# Nanobody mutations at the interface with a putative pyridoxamine 5'-phosphate oxidase domain

The target was a putative pyridoxamine 5'-phosphate oxidase domain-containing protein from Actinomycetota: MGIAPLSIPVEPHDIGQQLHDRPFSYLITVCDGRSHVVALVPEVDGAVLRFVSTGKTSRRDVEANPFVTVVWPPSETSEYSLIADGRATVNGEGLSIVVGRAVLHRPA

The starting binder was a nanobody (VHH): QVQLQESGGGLVQAGGSLRLSCAASGSISRLNMMDWDRQAPGKQRELVATILESGYTYYADSVKGRFTISRDNAKNTVYLQMNSLKPEDTAVYYCNAYRYIGSGTVDPYWGQGTQVTVSS

Here is the predicted structure of the unmutated complex.
């Protein structure tokens, strides 16, 4: 059996275990069918991601649509990206995200 | 489809307790995340508590140690046990649920709300 899985589920509270060699993430917010993408590094606590500071667009998007995606690109040792979907709230000048679903995902 | 109906709200004196219930049509075991929000008059809606499919729970700092979220899949019901209630807990409480279909795709389900009033 030689074909690696396209996607591997990750328990949201175990995300931190996947991040040792992933130096940054992309935060994706969506409002009115338009996406906004920024490269940021969150703090991770169990299933919670915290961006201490974001731009105003990310916060405005979350106030209108709280569903966000965070992607950590592949590392030097793995072709898998880590993709987390969650619900965000504005917290000061940043965001807090409770992750509801996470997967490792590789190119097909 | 999942439809959510809250109950258990009411008037209670400060220091008292209430248990909110959120009955779901359909199976809540297929939902990635369920939460309770609240909105007080003139205030923004705030996240109170979350329970994930795994059983992992999250609480806002303002309610930690006083509120407990739980679920009973056999009854298709999510609960919020609220103890040591304070007047600042007065709000409409909403139960919400989310099914994540694929990366970046979510089906949200919104409750109708139940009023909690805590008198001093």
């Amino acid at each position: 059996m030689g074909i690696a899985p396209l996607s591997i589920p990750v328990e949201p509270h175990d995300i931190g275990q996947q991040l040792h060699d992933r130096p940054f993430s992309y935060l994706i917010t969506v409002c009115d069918g338009r996406s906004h993408v920024v490269a940021l590094v969150p703090e991770v606590d169990g299933a919670v991601l915290r961006f201490v500071s974001t731009g105003k667009t990310s916060r405005r998007d979350v106030e209108a649509n709280p569903f966000v995606t965070v992607v950590w690109p592949p590392s030097e040792t793995s072709e898998y990206s880590l993709i987390a979907d969650g619900r965000a709230t504005v917290n000061g000048e940043g965001l807090s995200i409770v992750v509801g679903r996470a997967v490792l995902h590789r190119p097909a | 489809q999942v439809q959510l109906q809250e109950s258990g709200g009411g008037l209670v004196q400060a220091g008292g307790s209430l248990r909110l219930s959120c009955a779901a049509s359909g199976s809540i075991s297929r939902l990635n995340m369920m939460d309770w929000d609240r909105q007080a008059p003139g205030k923004q809606r705030e996240l109170v508590a979350t329970i994930l499919e795994s059983g992992y729970t999250y609480y806002a700092d303002s309610v930690k140690g006083r509120f407990t979220i739980s679920r009973d899949n056999a009854k298709n019901t999510v609960y919020l046990q609220m103890n040591s209630l304070k007047p600042e807990d007065t709000a409409v409480y909403y139960c919400n649920a989310y099914r994540y279909i694929g990366s970046g795709t979510v089906d949200p389900y919104w409750g109708q709300g139940t009023q909690v009033t805590v008198s001093s």

The site lay mainly on target strands carrying Val48, Phe67, Asp85, Arg87, Val98 and Arg101, bordered by helical Pro12 and His13. Binder CDR2 covered the Pro12 and Val98 side, CDR3 covered Phe67 and Asp85, and binder Asp35 and Asp37 formed salt bridges with target Arg87.

All structures and effects came from computation, not experiment. Each design was built on and compared with the best so far, called the reference. Numbering is sequential along each chain, with no antibody scheme. Residues belong to the binder unless labelled as the target's.

## CDR2 and CDR3 over the target strands

In simulations, p.Thr50His + p.Ile101Val was predicted to bind far less favorably than the starting reference. His50 rested against target Val98 as threonine had, and position 101 still only grazed target Arg101. The contacts did not explain the loss, although a bulkier ring may have fitted poorly at position 50.

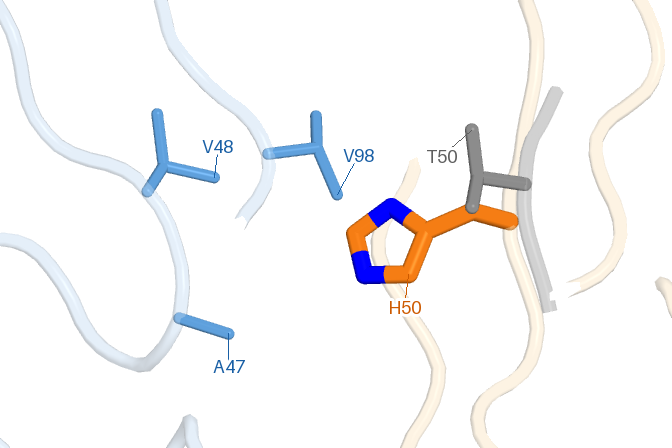
The p.Thr50His site, with the old side chain in gray, the new one in orange, and target Ala47, Val48 and Val98 in blue. Throughout, dashed lines are the polar contacts of just the one model drawn; the text counts only contacts that most of the models share.

Once p.Tyr100Phe + p.Pro108Ala was introduced, predicted affinity was higher, and this design became the reference. Phe100 kept tyrosine's contacts with target Asp85, Gly86, Gly100 and Arg101 and also reached target Phe67, which Ala108 touched as proline had. Gly104 lost its backbone hydrogen bond to target Asp85. Closer aromatic packing may have outweighed that loss, but neither mutation was tested alone.

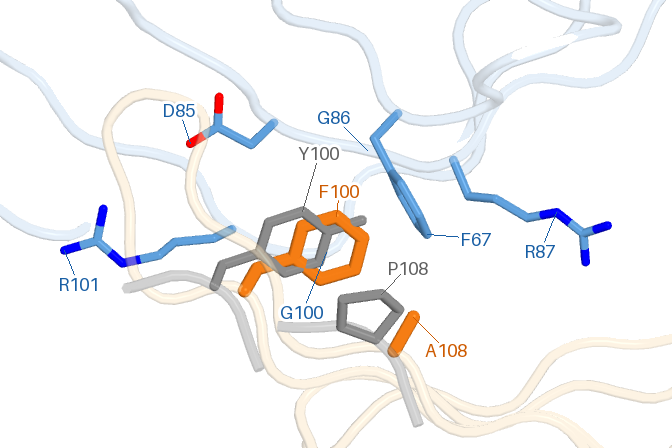
The p.Tyr100Phe + p.Pro108Ala sites with target Phe67, Asp85, Gly86, Arg87, Gly100 and Arg101.

The modelled binding of p.Thr50Phe + p.Tyr98Glu underperformed the reference. Phe50 extended from target Val98 to Ala47 and Val48. Glu98 stayed against target Phe67 but exchanged tyrosine's packing and hydrogen bond with target Arg87 for a salt bridge. With two aspartates already paired to that arginine, another acid may have offered less than the ring did.

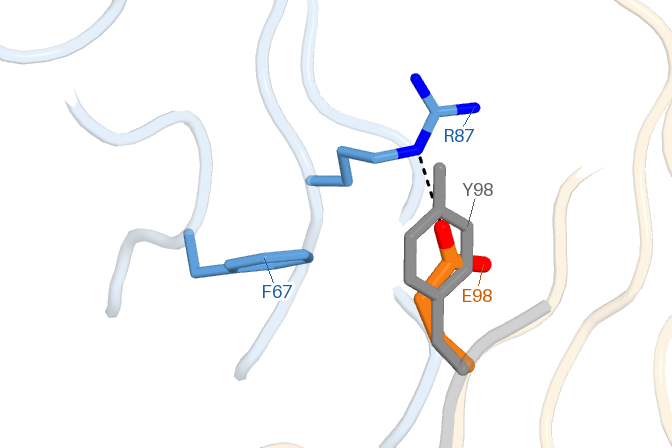
The p.Tyr98Glu site with target Phe67 and Arg87.

With p.Leu52Val + p.Tyr58Gln, the binder was predicted to grip the target worse. The shorter Val52 no longer reached target Pro12, and Gln58 only brushed target Val48 and Val98, where tyrosine had packed. The salt bridge from Asp37 to target Arg87 also disappeared, though Thr50 gained a hydrogen bond to that arginine. Thinner nonpolar contact was a plausible cause.

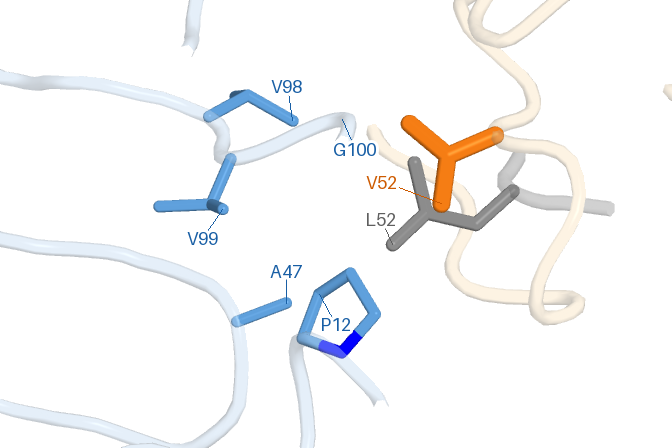
The p.Leu52Val site with target Pro12, Ala47, Val98, Val99 and Gly100.

## CDR1 and the CDR3 loop

The computed effect of p.Met33Lys was to weaken binding greatly. Methionine had lain against target Val98, but the variant could not be placed reliably, so its contacts were unknown. A positive charge beside that valine and near target Arg87 was probably unfavorable.

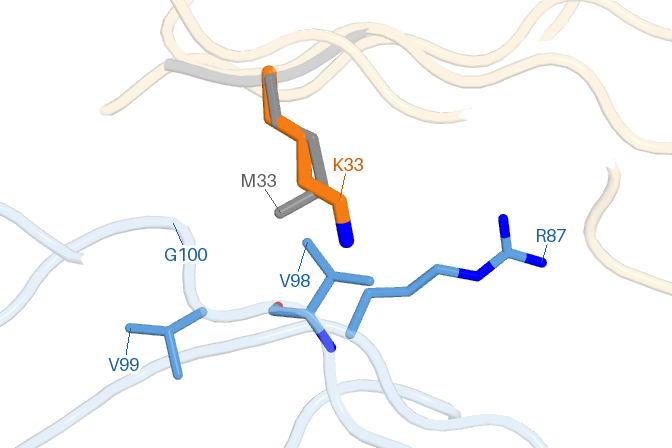
The p.Met33Lys variant laid onto the earlier design's pose, with target Arg87, Val98, Val99 and Gly100.

In the p.Ser103Glu variant, the predicted interaction was essentially preserved. Serine had only skimmed target Asp85 and Arg101, and glutamate stayed in marginal contact with the aspartate. The position was probably exposed enough to tolerate like charges.

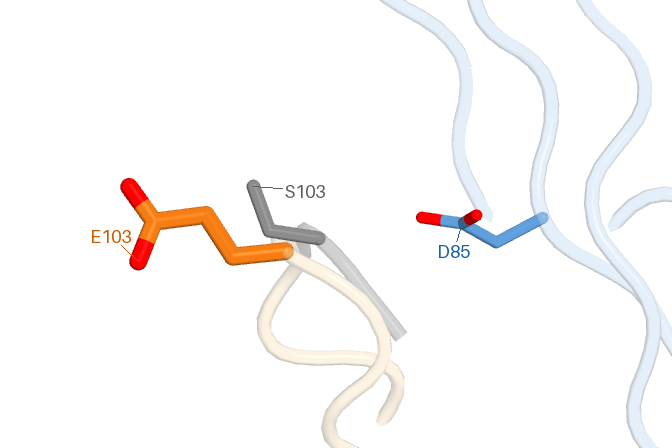
The p.Ser103Glu site with target Asp85.

The p.Phe100Thr variant was predicted to bind far less favorably than the reference. Phenylalanine had spanned the surface from target Phe67 to Arg101, whereas threonine made no stable contact. A new hydrogen bond from Asn32 to the backbone of target Gly100 did not compensate. Target Gly86 and Gly100, lacking side chains, likely left a space that needed a large residue.

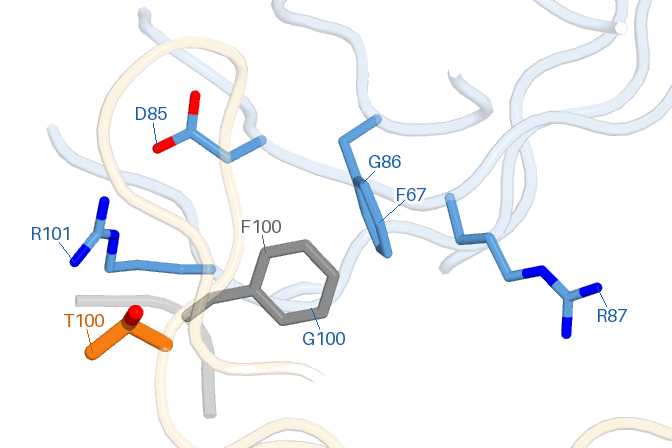
The p.Phe100Thr site with target Phe67, Asp85, Gly86, Arg87, Gly100 and Arg101.

Once p.Phe100Thr + p.Ser103Asn was in the sequence, expected affinity was much lower. Asn103 turned a marginal contact into a backbone hydrogen bond with target Asp85, but Thr100 only grazed target Arg101. The polar gain apparently could not replace the ring.

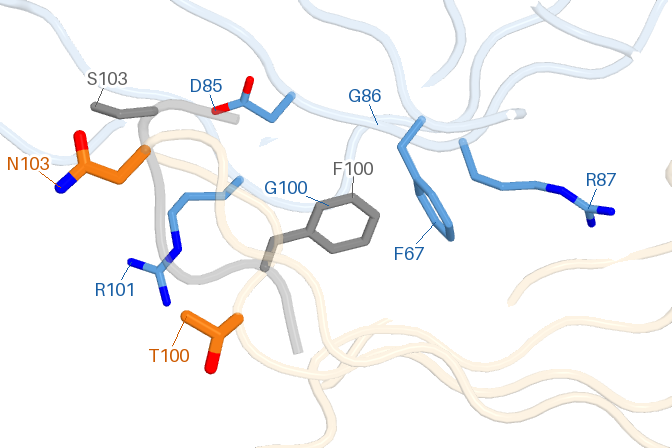
The p.Phe100Thr + p.Ser103Asn sites with target Phe67, Asp85, Gly86, Arg87, Gly100 and Arg101.

## The surfaces around target Pro12 and Phe67

Predicted binding of p.Leu52Arg + p.Tyr98Gln fell short of the reference. Arg52 kept leucine's contact with target Pro12 and added hydrogen bonds to the backbone of target Val99 and Gly100. Gln98 still touched target Phe67 but lost target Arg87, and Tyr56 lost its hydrogen bond to the backbone of target Ala47. As with Glu98, removing the ring may have contributed.

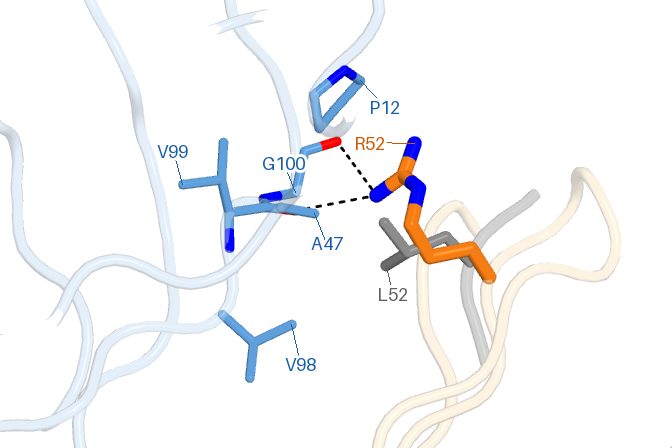
The p.Leu52Arg site with target Pro12, Ala47, Val98, Val99 and Gly100.

With p.Phe100Thr + p.Val106Phe, the modelled grip was far worse. Phe106 extended valine's contact with target Phe67 to Asp85 and Gly86, covering part of the vacated surface, while Thr100 packed only against target Arg101. A ring supplied from position 106 thus did not appear to substitute for Phe100.

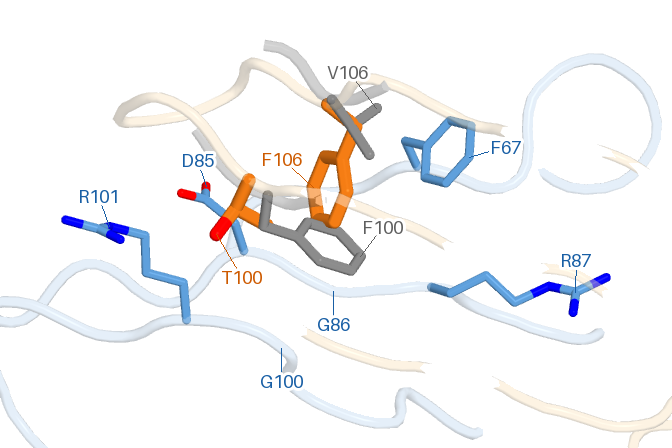
The p.Phe100Thr + p.Val106Phe sites with target Phe67, Asp85, Gly86, Arg87, Gly100 and Arg101.

## The rim of the interface

The p.Ile101His + p.Gly102Ala pair left computed binding about as it was. Both positions only brushed target Arg101 before and after, suggesting that their side chains mattered little.

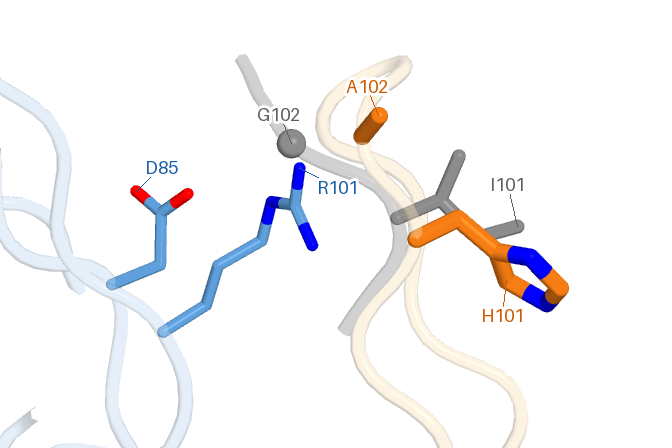
The p.Ile101His + p.Gly102Ala sites with target Asp85 and Arg101.

In p.Ser54Ala + p.Gly102Thr, the modelled interaction was largely preserved. Position 54 remained at the fringe of target Glu11 and His13, and position 102 at that of target Asp85 and Arg101. New hydrogen bonds from the Ile101 backbone to target Arg101 and from Ser103 to target Asp85 brought no evident benefit.

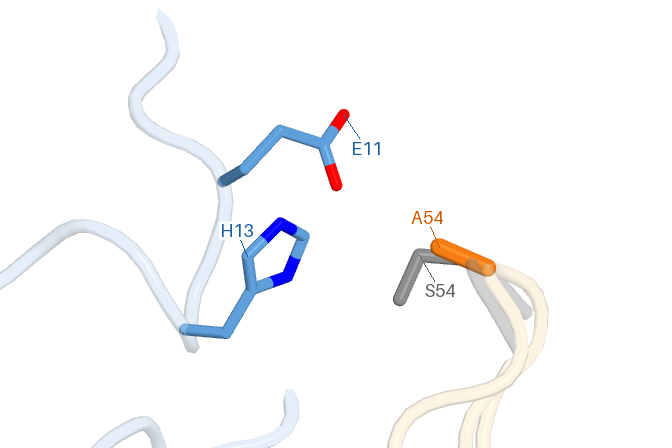
The p.Ser54Ala site with target Glu11 and His13.

In simulations, p.Ser103Asn alone was predicted to bind about as favorably as the reference. Where serine had made only glancing contact, the backbones of Asn103 and Gly104 hydrogen-bonded to target Asp85. Such exposed bonds may merely have replaced bonds to water. The result also pointed to Thr100 as the liability in the earlier pairing.

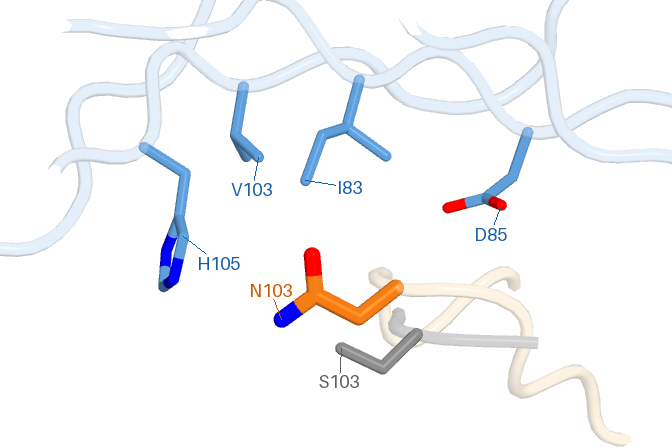
The p.Ser103Asn site with target Ile83, Asp85, Val103 and His105.

Once p.Tyr56Phe + p.Ile101Tyr was introduced, predicted affinity was roughly unchanged. Phe56 gave up tyrosine's hydrogen bonds to the backbone of target Asp45 and Ala47, and shifted from target His13 and Gly46 toward Val48. Tyr101 gained a backbone hydrogen bond to target Arg101. The hydroxyl at position 56 seemed dispensable, unless gains elsewhere offset its loss.

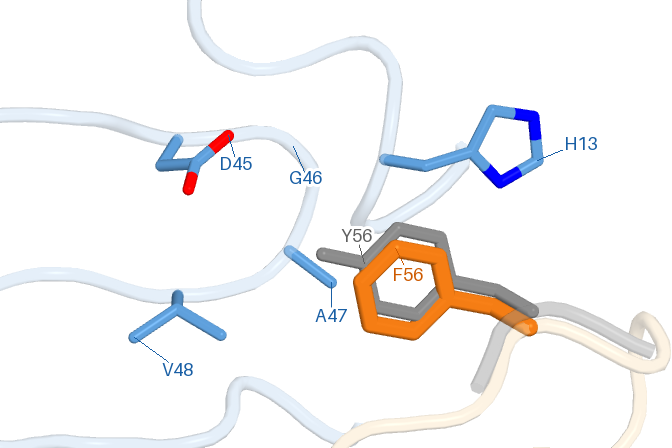
The p.Tyr56Phe site with target His13, Asp45, Gly46, Ala47 and Val48.

## Around target Arg87

The computed binding of p.Asp35Tyr + p.Phe100Gln underperformed the reference. Tyr35 replaced a salt bridge to target Arg87 with packing and a hydrogen bond, while Tyr98 lost its own bond to that arginine. Gln100 retained target Asp85 and Arg101 but not Phe67, Gly86 or Gly100. Either the lost charge pair or the lost ring could have been responsible.

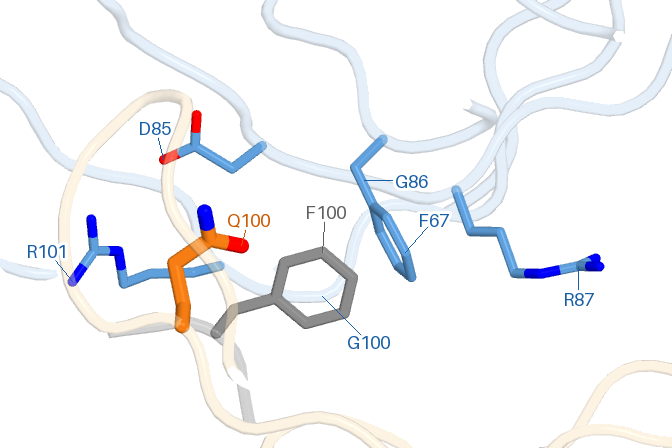
The p.Phe100Gln site with target Phe67, Asp85, Gly86, Arg87, Gly100 and Arg101.

With p.Tyr98Phe + p.Gly102Ala, the binder was predicted to grip better, and this design became the reference. Phe98 lost the hydrogen bond to target Arg87 but kept its packing against that residue and target Phe67. Ala102 remained peripheral, while Ile101 and Ser103 gained hydrogen bonds already seen in neutral designs. Since Ala102 had also appeared in a neutral design, removing a possibly buried hydroxyl was the likelier cause, although it was not isolated.

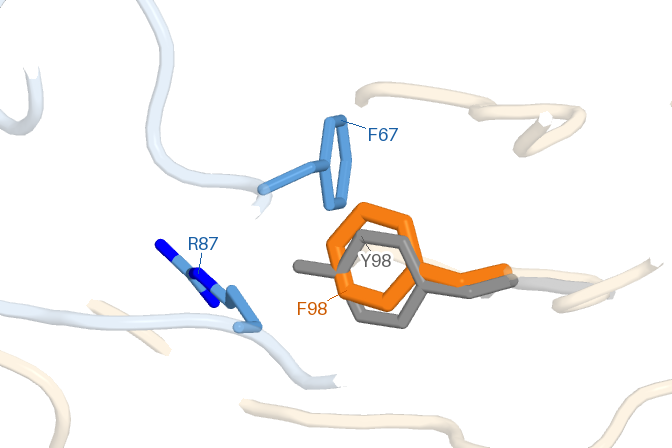
The p.Tyr98Phe site with target Phe67 and Arg87.

The predicted effect of p.Phe98Gly was to weaken binding sharply. Glycine kept no consistent contact with target Phe67 or Arg87, and new packing of Trp110 against the arginine did not compensate. Together with the glutamate and glutamine designs, this suggested that position 98 needed a ring.

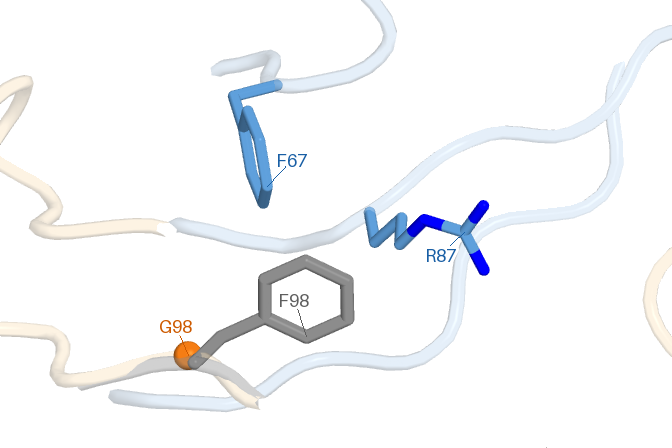
The p.Phe98Gly site with target Phe67 and Arg87.

## CDR2 beside target Val48

In p.Tyr56Trp + p.Ala102Val, the computed interaction was about the same. Trp56 kept contact with target His13, Gly46 and Ala47 and added Val48, but lacked tyrosine's hydrogen bonds to the target backbone. Tyr58 lost contact with target Val98, and Val102 stayed peripheral. Position 56 appeared to accept different aromatic rings.

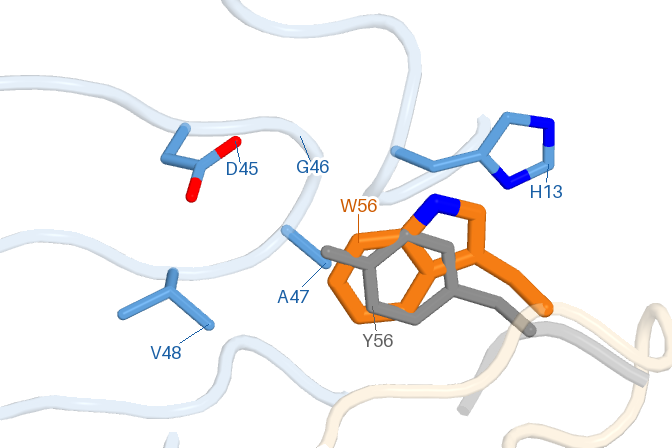
The p.Tyr56Trp site with target His13, Asp45, Gly46, Ala47 and Val48.

In simulations, p.Tyr58Thr was predicted to bind more favorably than the reference and replaced it. Threonine packed against target Val48 and Val98 as tyrosine had, so the contacts did not explain the gain. Its compact, branched side chain may have suited the valines better than a bulky ring or the longer, polar glutamine.

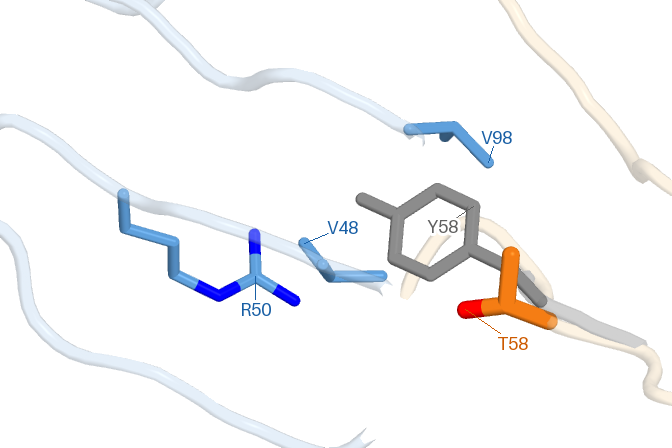
The p.Tyr58Thr site with target Val48, Arg50 and Val98.

## What the target wants from a binder

The best design carried p.Tyr58Thr + p.Tyr98Phe + p.Tyr100Phe + p.Gly102Ala + p.Pro108Ala. It had a confidently modelled interface and was predicted to bind far better than the start.

Its sequence was: QVQLQESGGGLVQAGGSLRLSCAASGSISRLNMMDWDRQAPGKQRELVATILESGYTTYADSVKGRFTISRDNAKNTVYLQMNSLKPEDTAVYYCNAFRFIASGTVDAYWGQGTQVTVSS

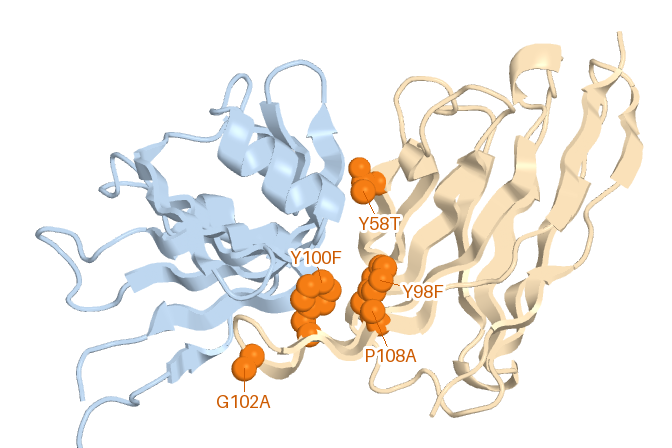
The whole final complex, with the target in pale blue, the binder in pale orange, and side chains that differ from the start as orange spheres.

The predictions favored phenylalanine at binder position 98, against target Phe67 and Arg87, and at position 100, across target Phe67, Gly86 and Gly100. Val106, Ala108 and Trp110 completed the nonpolar cover of target Phe67. Near target Val98, the predictions favored uncharged Met33 and compact Thr58. They also supported keeping Thr50, Leu52 against target Pro12, and the acids at 35 and 37 facing target Arg87, although that evidence was indirect or came from paired mutations.

Position 56 accepted each aromatic residue tried, and positions 54 and 101 to 103 tolerated variation, with extra rim hydrogen bonds offering little. The predictions argued against a positive charge at 33, probably against bulky rings at 50, and most consistently against small or polar replacements for the rings at 98 and 100.